Fitting a helical minibinder to a YCII-related protein

A helix on a protein surface offers a binder little to enclose. At this site on a YCII-related domain-containing protein from Alphaproteobacteria, leucines and alanines lie among glutamines, a threonine and an aspartate, next to a polar loop. The chemical problem is to cover the nonpolar groups while giving their polar neighbors partners as good as the water they lose.

The target sequence is MHYALLIHEPEAESYPDGESGQAWLDILAAHTAYGQEMGAAGVFVGGAGLKRTDAATTVRVTPQGRTVHDGPYAETREQLGGLYMIDVPDLDAAIEWAKKLPIARTGSIEIRPMLPPPPQG

The starting binder, of 64 residues, is MSEEDKRFIAEFEKLLAELAAFKKAGDGEGVHRAIAKASKRTKQVSNEELAAAGRRSVAEIMSQ

Structure prediction before any mutation:
């Protein structure tokens, strides 16, 4: 069963000195070790860290058409900072992995079952 | 430039070379060890401008 682990953190509070700060370097090391642990256990499908929201671009789709805006989808208390995709037997296994996921200060890990891949045609 | 600063620069260049080599080889355990060494080393030097430059160099390698 494939699950997405969606990582939300208050980016300004967690990484006050940005992607070149000590907190970011420390969390990068922790996530590298965590991803390696998933790989050794055979559960890693994919993953990526994301740049901060000031690097985001949003395309909004409405009945009137499509527009492009700088910034993330919405102003939020916690921002999406990365994701993992994992293959585990069930939700309980996904929860155990989420409990070990590195978080710098505070944050939330949303666990979402993934849709099956579309049929190869 | 202080002797501490010179020692940091020489040692950190070796850490960066290790990191780059492990990343190129796809050696995740090696990458983890190199990042952890780099993090520890930046906490040990008193020159914060050099420590920050070191952290930026790690970030640049990992962004590729």
């Amino acid at each position: 069963m494939h699950y997405a682990l969606l990582i939300h953190e208050p980016e300004a509070e967690s990484y006050p000195d940005g992607e070149s700060g000590q907190a970011w370097l420390d969390i990068l090391a922790a996530h590298t070790a965590y991803g390696q642990e998933m790989g050794a256990a055979g559960v890693f499908v994919g993953g990526a860290g994301l740049k901060r929201t000031d690097a985001a671009t949003t395309v909004r789709v409405t009945p009137q058409g499509r527009t492009v805006h700088d910034g993330p989808y919405a102003e939020t208390r916690e921002q999406l900072g990365g994701l993992y995709m994992i293959d585990v037997p069930d939700l309980d296994a996904a929860i155990e992995w989420a409990k070990k996921l590195p978080i710098a200060r505070t944050g939330s890990i949303e666990i979402r079952p993934m849709l099956p891949p579309p049929p190869q045609g | 430039m202080s002797e501490e600063d010179k020692r940091f620069i020489a040692e950190f260049e070796k850490l960066l070379a290790e990191l780059a080599a492990f990343k190129k080889a796809g050696d995740g355990e090696g990458v983890h060890r190199a990042i952890a060494k780099a993090s520890k080393r930046t906490k040990q030097v008193s020159n914060e401008e050099l420590a920050a430059a070191g952290r930026r160099s790690v970030a640049e390698i990992m962004s590729q």

Every structure and outcome here is computed, with variants judged by the score of a predicted interface and not by experiment.

The starting model engages the target through the binder's second and third helices. On the second, H32 rests against target T32 and A33, I35 against target L28 and A29, and S39, T42 and K43 gather around target Q22 and D26. On the third, R55 and R56 meet the loop at target S20, while V58 and M62 cover target L25 and L28, respectively. Each variant is made from the current lead, initially this design, and compared with it. Substitutions always refer to the binder.

With E29Y/I35M/S39N, the modelled interface deteriorates sharply. All three positions lie on the second helix, where E29 makes a hydrogen bond involving the backbone with target Q36, I35 covers target L28 and A29, and S39 hydrogen bonds to target Q22 and D26. Methionine is more flexible than isoleucine, and asparagine puts its polar groups farther out than serine. Either could disturb the fit, but the variant has no reliable placement on the target, and the loss cannot be assigned to one change.

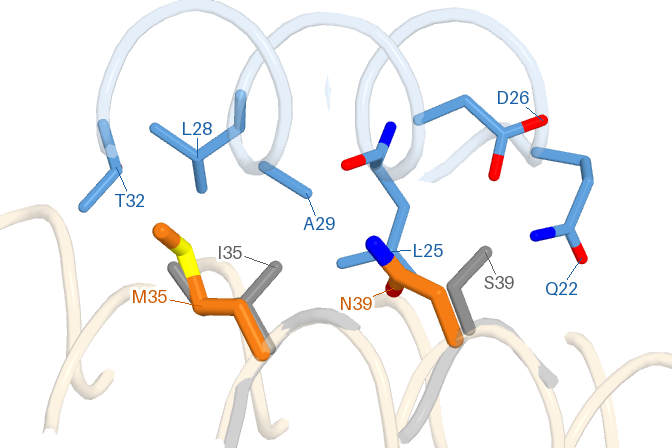
I35M and S39N are overlaid on the earlier pose near target Q22, L25, D26, L28 and A29, with old side chains gray, new ones orange and target residues blue. The close-ups each come from a single predicted structure, whose polar contacts are dashed; the discussion ignores those that don't recur across predictions.

E29D/V31P/R55I is predicted to bind much worse. In the lead, R55 lies along target S20, G21, Q22 and L25, hydrogen bonding to the S20 backbone and to Q22. Isoleucine has neither that reach nor side-chain donors. Binder V31 only grazes target T32, but proline there could distort the second helix, while aspartate shortens the side chain at 29. No credible pose emerges to separate these effects.

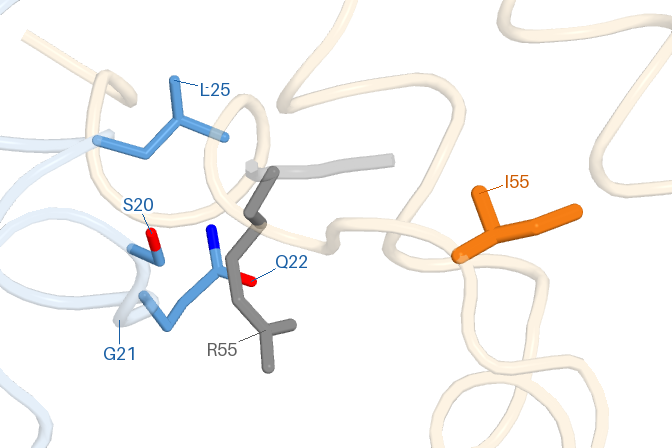
R55I is superimposed on the earlier pose beside target S20, G21, Q22 and L25.

A38E alone is expected to hurt badly. Binder A38, on the second helix, makes only glancing contact with target L25, yet glutamate leaves the docking uncertain. So little contact does not explain the loss. Possibly a long, charged side chain is hard to accommodate beside the binder's own nonpolar packing.

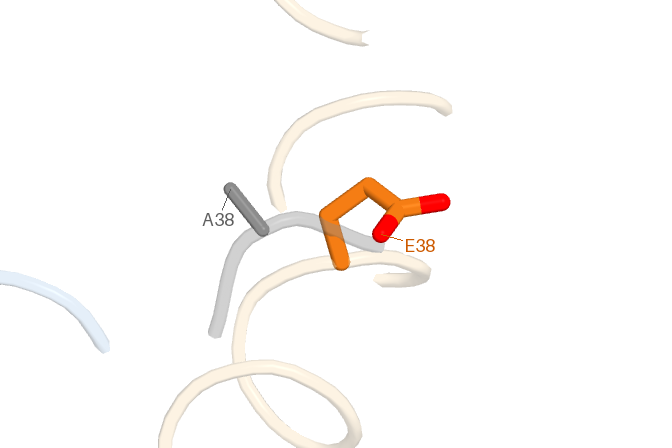
A38E is shown on the earlier pose, with no target residue near enough to draw.

A38G/S39D/A52V is far inferior by the score and yields no dependable pose. Aspartate replaces the hydroxyl that bonds to target Q22 and D26 with a carboxylate, which cannot donate a hydrogen bond when ionized. Glycine at 38 may loosen the second helix, and valine adds branching on the third, where A52 just brushes target S20. Any of these could contribute.

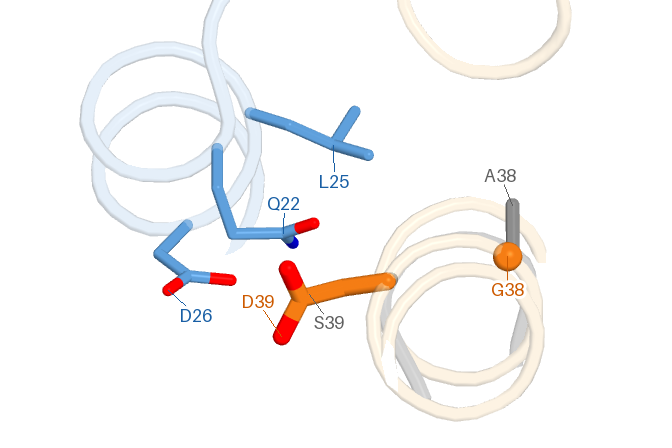
S39D and A38G are laid onto the earlier pose, with target Q22, L25 and D26.

S39M is predicted to destabilize the complex, plainly though less severely than the preceding variants. Serine lies against target L25 while bonding to target Q22 and D26. Methionine could in principle cover the leucine, but it offers little to the two polar residues, and the model finds no convincing arrangement for it.

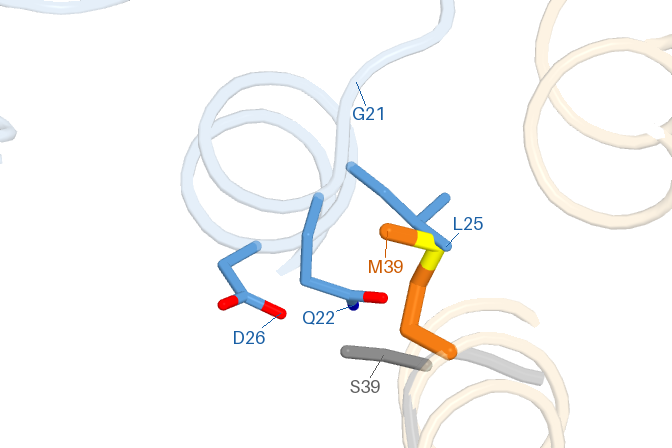
S39M appears on the earlier pose near target G21, Q22, L25 and D26.

For S39W, the predicted loss is large. A rigid indole takes the place of the small hydroxyl facing target Q22 and D26, and the binder no longer settles into a definite position. Together, these two single substitutions suggest that extra nonpolar surface near target L25 does not compensate for the serine's polar contacts.

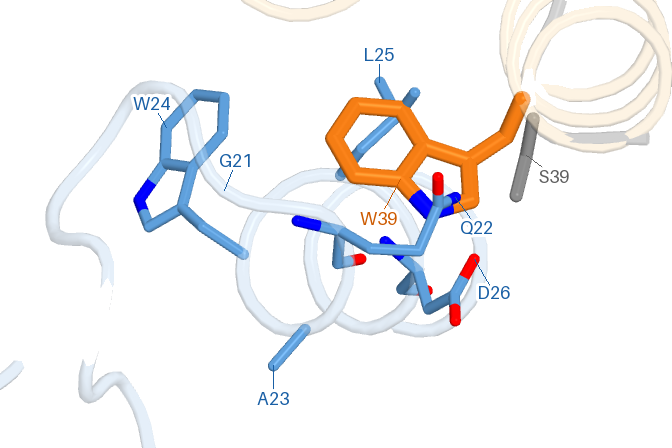
S39W is overlaid on the earlier pose alongside target residues G21 through D26.

The modelled interface also deteriorates greatly with E29K/S39T/M62A. Threonine keeps a hydroxyl for target D26 but adds a methyl close to the backbone. Alanine removes most of the side chain with which M62 covers target L28, and lysine reverses the charge near target Q36. With three changes and no trustworthy pose, threonine itself cannot be judged. The starting design remains the current lead.

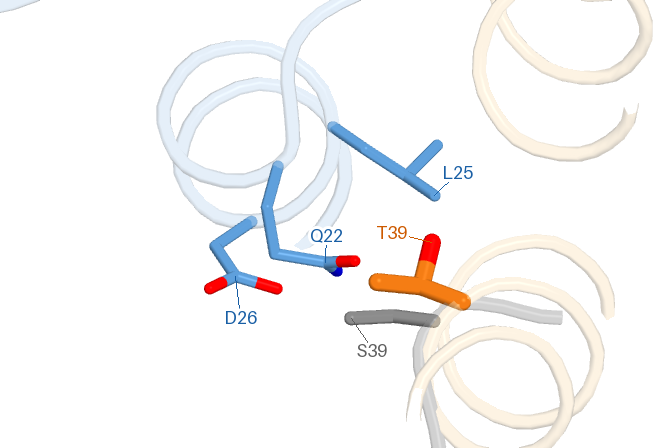
S39T is placed on the earlier pose with target Q22, L25 and D26.

A34V is predicted to bind better and becomes the current lead. Neither alanine nor valine at this second-helix position keeps a steady contact with the target, so the contacts do not explain the gain. The larger nonpolar side chain may pack better within the binder and steady the helix that presents H32 and I35.

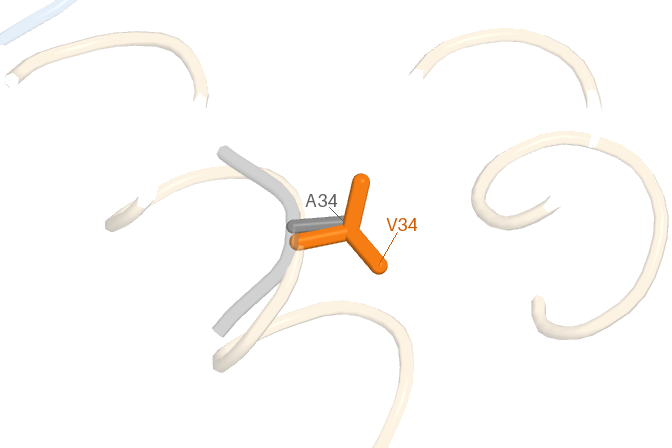
A34V is shown without target residues, none being close enough to draw.

K43S/R55V/R56H is expected to destabilize the complex severely. In the lead, K43 leans on target Q22 and forms a salt bridge with target D26, R55 bonds to target S20 and Q22, and R56 rests on that same S20. The shorter replacements give up three positive charges and much of the reach toward these residues. That collective loss plausibly explains why no clear binding mode survives.

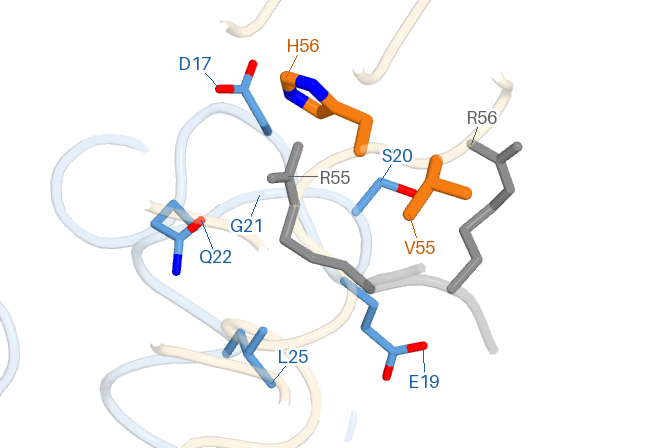
R55V and R56H are superimposed on the earlier pose near target D17, E19, S20, G21, Q22 and L25.

With A20S/S39E/Q44E, the modelled interface improves, and all three substitutions are carried forward. Binder positions 20, on the first helix, and 44, on the second, have no persistent target contact before or after. Glutamate at 39 gives up the serine's hydrogen bonds and lies across target L25, D26 and A29, bringing its negative charge close to that of D26. Elsewhere, binder H32 gains a hydrogen bond to target T32, and binder A59 comes against target E19. These gains may offset the repulsion, though no single substitution can be credited. Evidently position 39 can hold a longer side chain in this setting, so size alone does not explain the earlier losses.

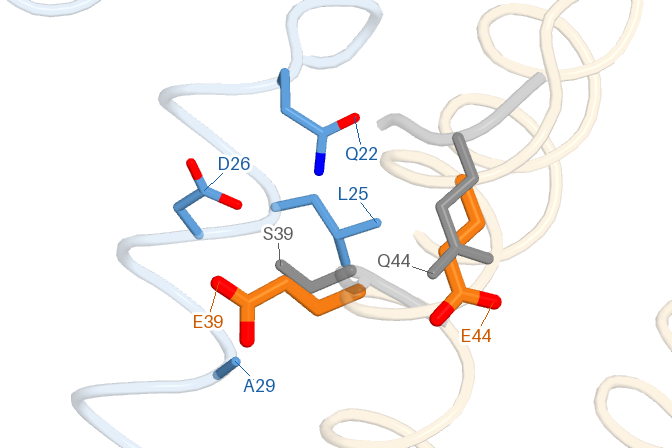
S39E and Q44E are shown with target Q22, L25, D26 and A29.

A36K is much inferior by the score. Binder A36 has no steady target contact, but it sits on the second helix near target A29, A30 and A33, and with lysine the pose becomes unreliable. No lost contact accounts for this. The small methyl may simply let the two helices approach more closely than a long, charged side chain does.

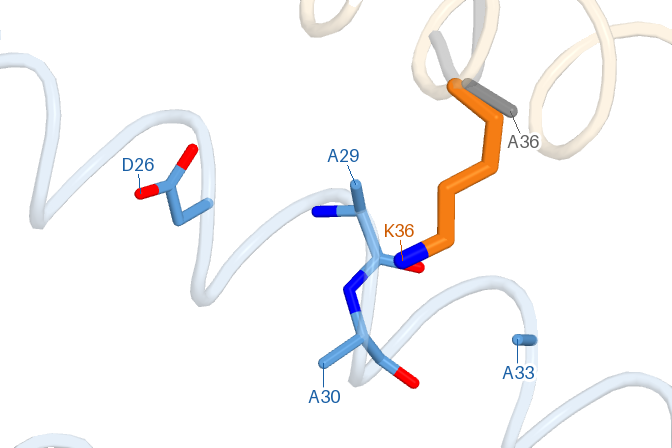
A36K is laid onto the earlier pose near target D26, A29, A30 and A33.

S63D is predicted to bind far worse. In the current lead, S63, at the end of the third helix, hydrogen bonds to target K51. Aspartate might seem a natural partner for lysine, but no assured pose forms in which to see a salt bridge. The cause is unclear, although a carboxylate is costly to strip of water and is generally unfavorable at a helix's C-terminal end.

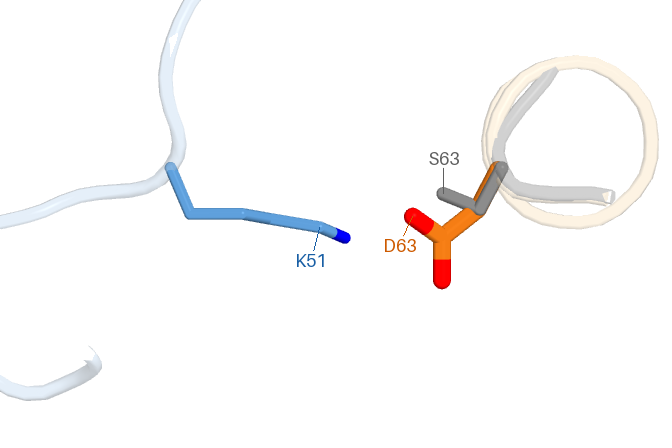
S63D is overlaid on the earlier pose beside target K51.

E39A/K43E/R55E brings a large deterioration of the modelled interface. Alanine removes the like-charge pairing with target D26, but glutamate at 43 puts an acid where the salt bridge to D26 was. Glutamate at 55 cannot donate the arginine's hydrogen bonds to target S20 and Q22. The docking is unresolved, consistent with a poor match between added acids and a surface bearing E19 and D26, though the alanine's share is unknown.

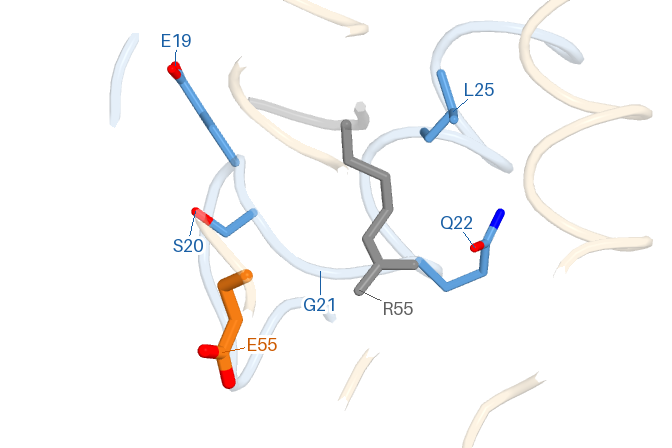
R55E appears on the earlier pose with target E19, S20, G21, Q22 and L25.

A38H/A52F/R56E is expected to hurt greatly. Rings replace two alanines that only skim target L25 and S20, respectively, and an acid replaces the arginine resting on target S20. Crowding and charge reversal are both plausible causes, and the model offers no firm placement to distinguish them.

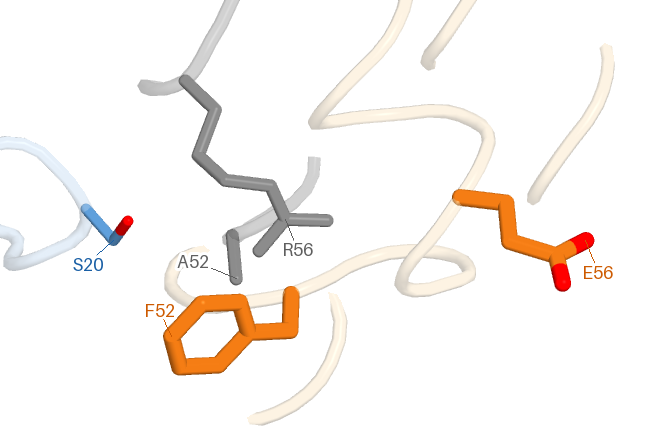
A52F and R56E are superimposed on the earlier pose next to target S20.

On its own, R56L is predicted to destabilize the complex markedly, leaving its geometry in doubt. Leucine keeps nonpolar bulk but loses the length, charge and donors that arginine presents to target S20, near target E19. This loop probably suits a long, basic side chain, a reading consistent with the variants containing histidine and glutamate at 56.

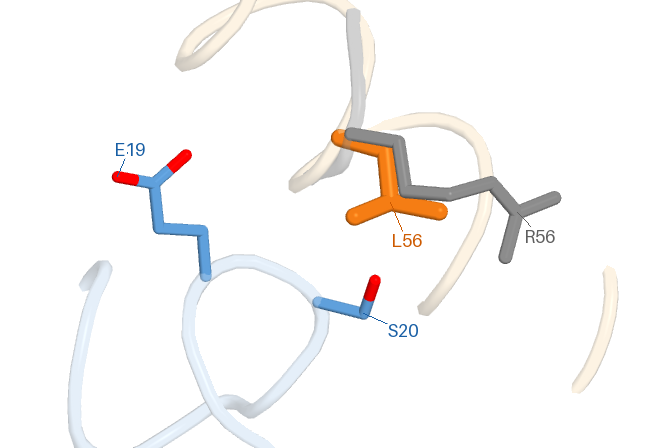
R56L is placed on the earlier pose near target E19 and S20.

I35V is likewise predicted to bind much worse. Isoleucine covers target L28 and A29, and valine has the same branching with one carbon fewer. No secure pose remains after this small change, suggesting that the nonpolar patch needs the isoleucine's full reach.

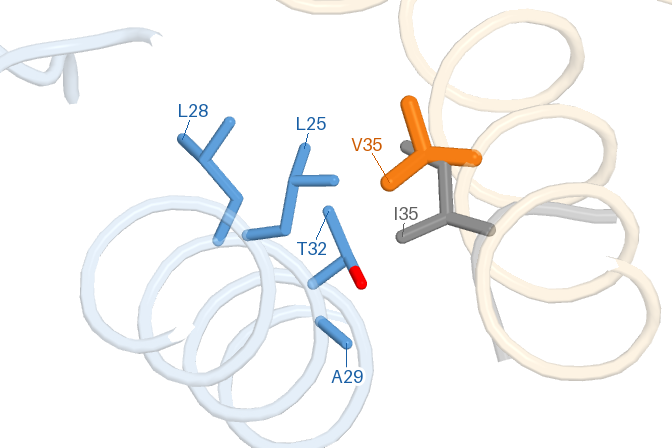
I35V is shown with target L25, L28, A29 and T32.

E29K/E39S/G54A is superior by the score and becomes the current lead. Restoring serine at 39 removes the like-charge pairing and recovers a hydrogen bond to target D26 and one involving the backbone with target Q22, while keeping contact with target L25. Lysine at 29 only grazes target Q36, as glutamate did in the preceding lead. Position 54 makes no lasting target contact, though alanine may stabilize the third helix better than glycine. The serine offers the most visible explanation, but its contribution is not isolated.

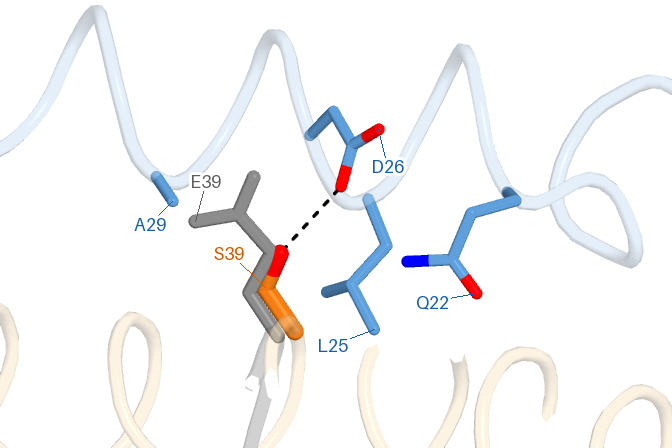
E39S is shown with target Q22, L25, D26 and A29.

This variant is the best design overall, far superior to the start by the score and with a confidently predicted interface. It carries A20S/E29K/A34V/Q44E/G54A, with the original serine back at 39.

Its sequence is MSEEDKRFIAEFEKLLAELSAFKKAGDGKGVHRVIAKASKRTKEVSNEELAAAARRSVAEIMSQ

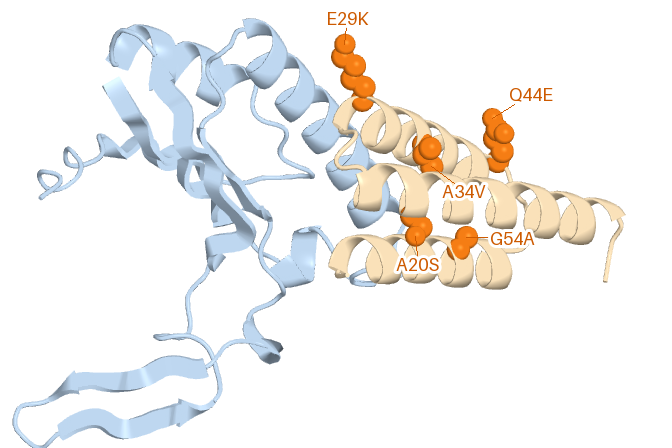
The final complex has the target in pale blue, the binder in pale orange and the side chains that differ from the start as orange spheres.

The predictions favor a close nonpolar fit bordered by well-placed polar groups. On the binder, I35 covers target L28 and A29, V58 covers target W24 and L25, and A59 meets target E19 and W24. Around target Q22 and D26, they favor hydroxyls at binder 39 and 42 and a lysine at 43 for the salt bridge. The loop at target S20 is served by long, basic donors at binder 55 and 56. Binder H32 bonds to target T32 and A33, the backbone of binder G28 to target Q36, and binder S63 to target K51. Of these positions, only 35, 39, 56 and 63 are probed by single substitutions.

The models argue against shortening I35, putting large nonpolar groups at 39, replacing the basic residues at 43, 55 and 56, making 63 acidic, or exchanging the alanines at 36 and 38 for long, charged side chains. None of the five retained substitutions makes a substantial target contact, so the predictions favor keeping the contact residues and refining the helices that support them.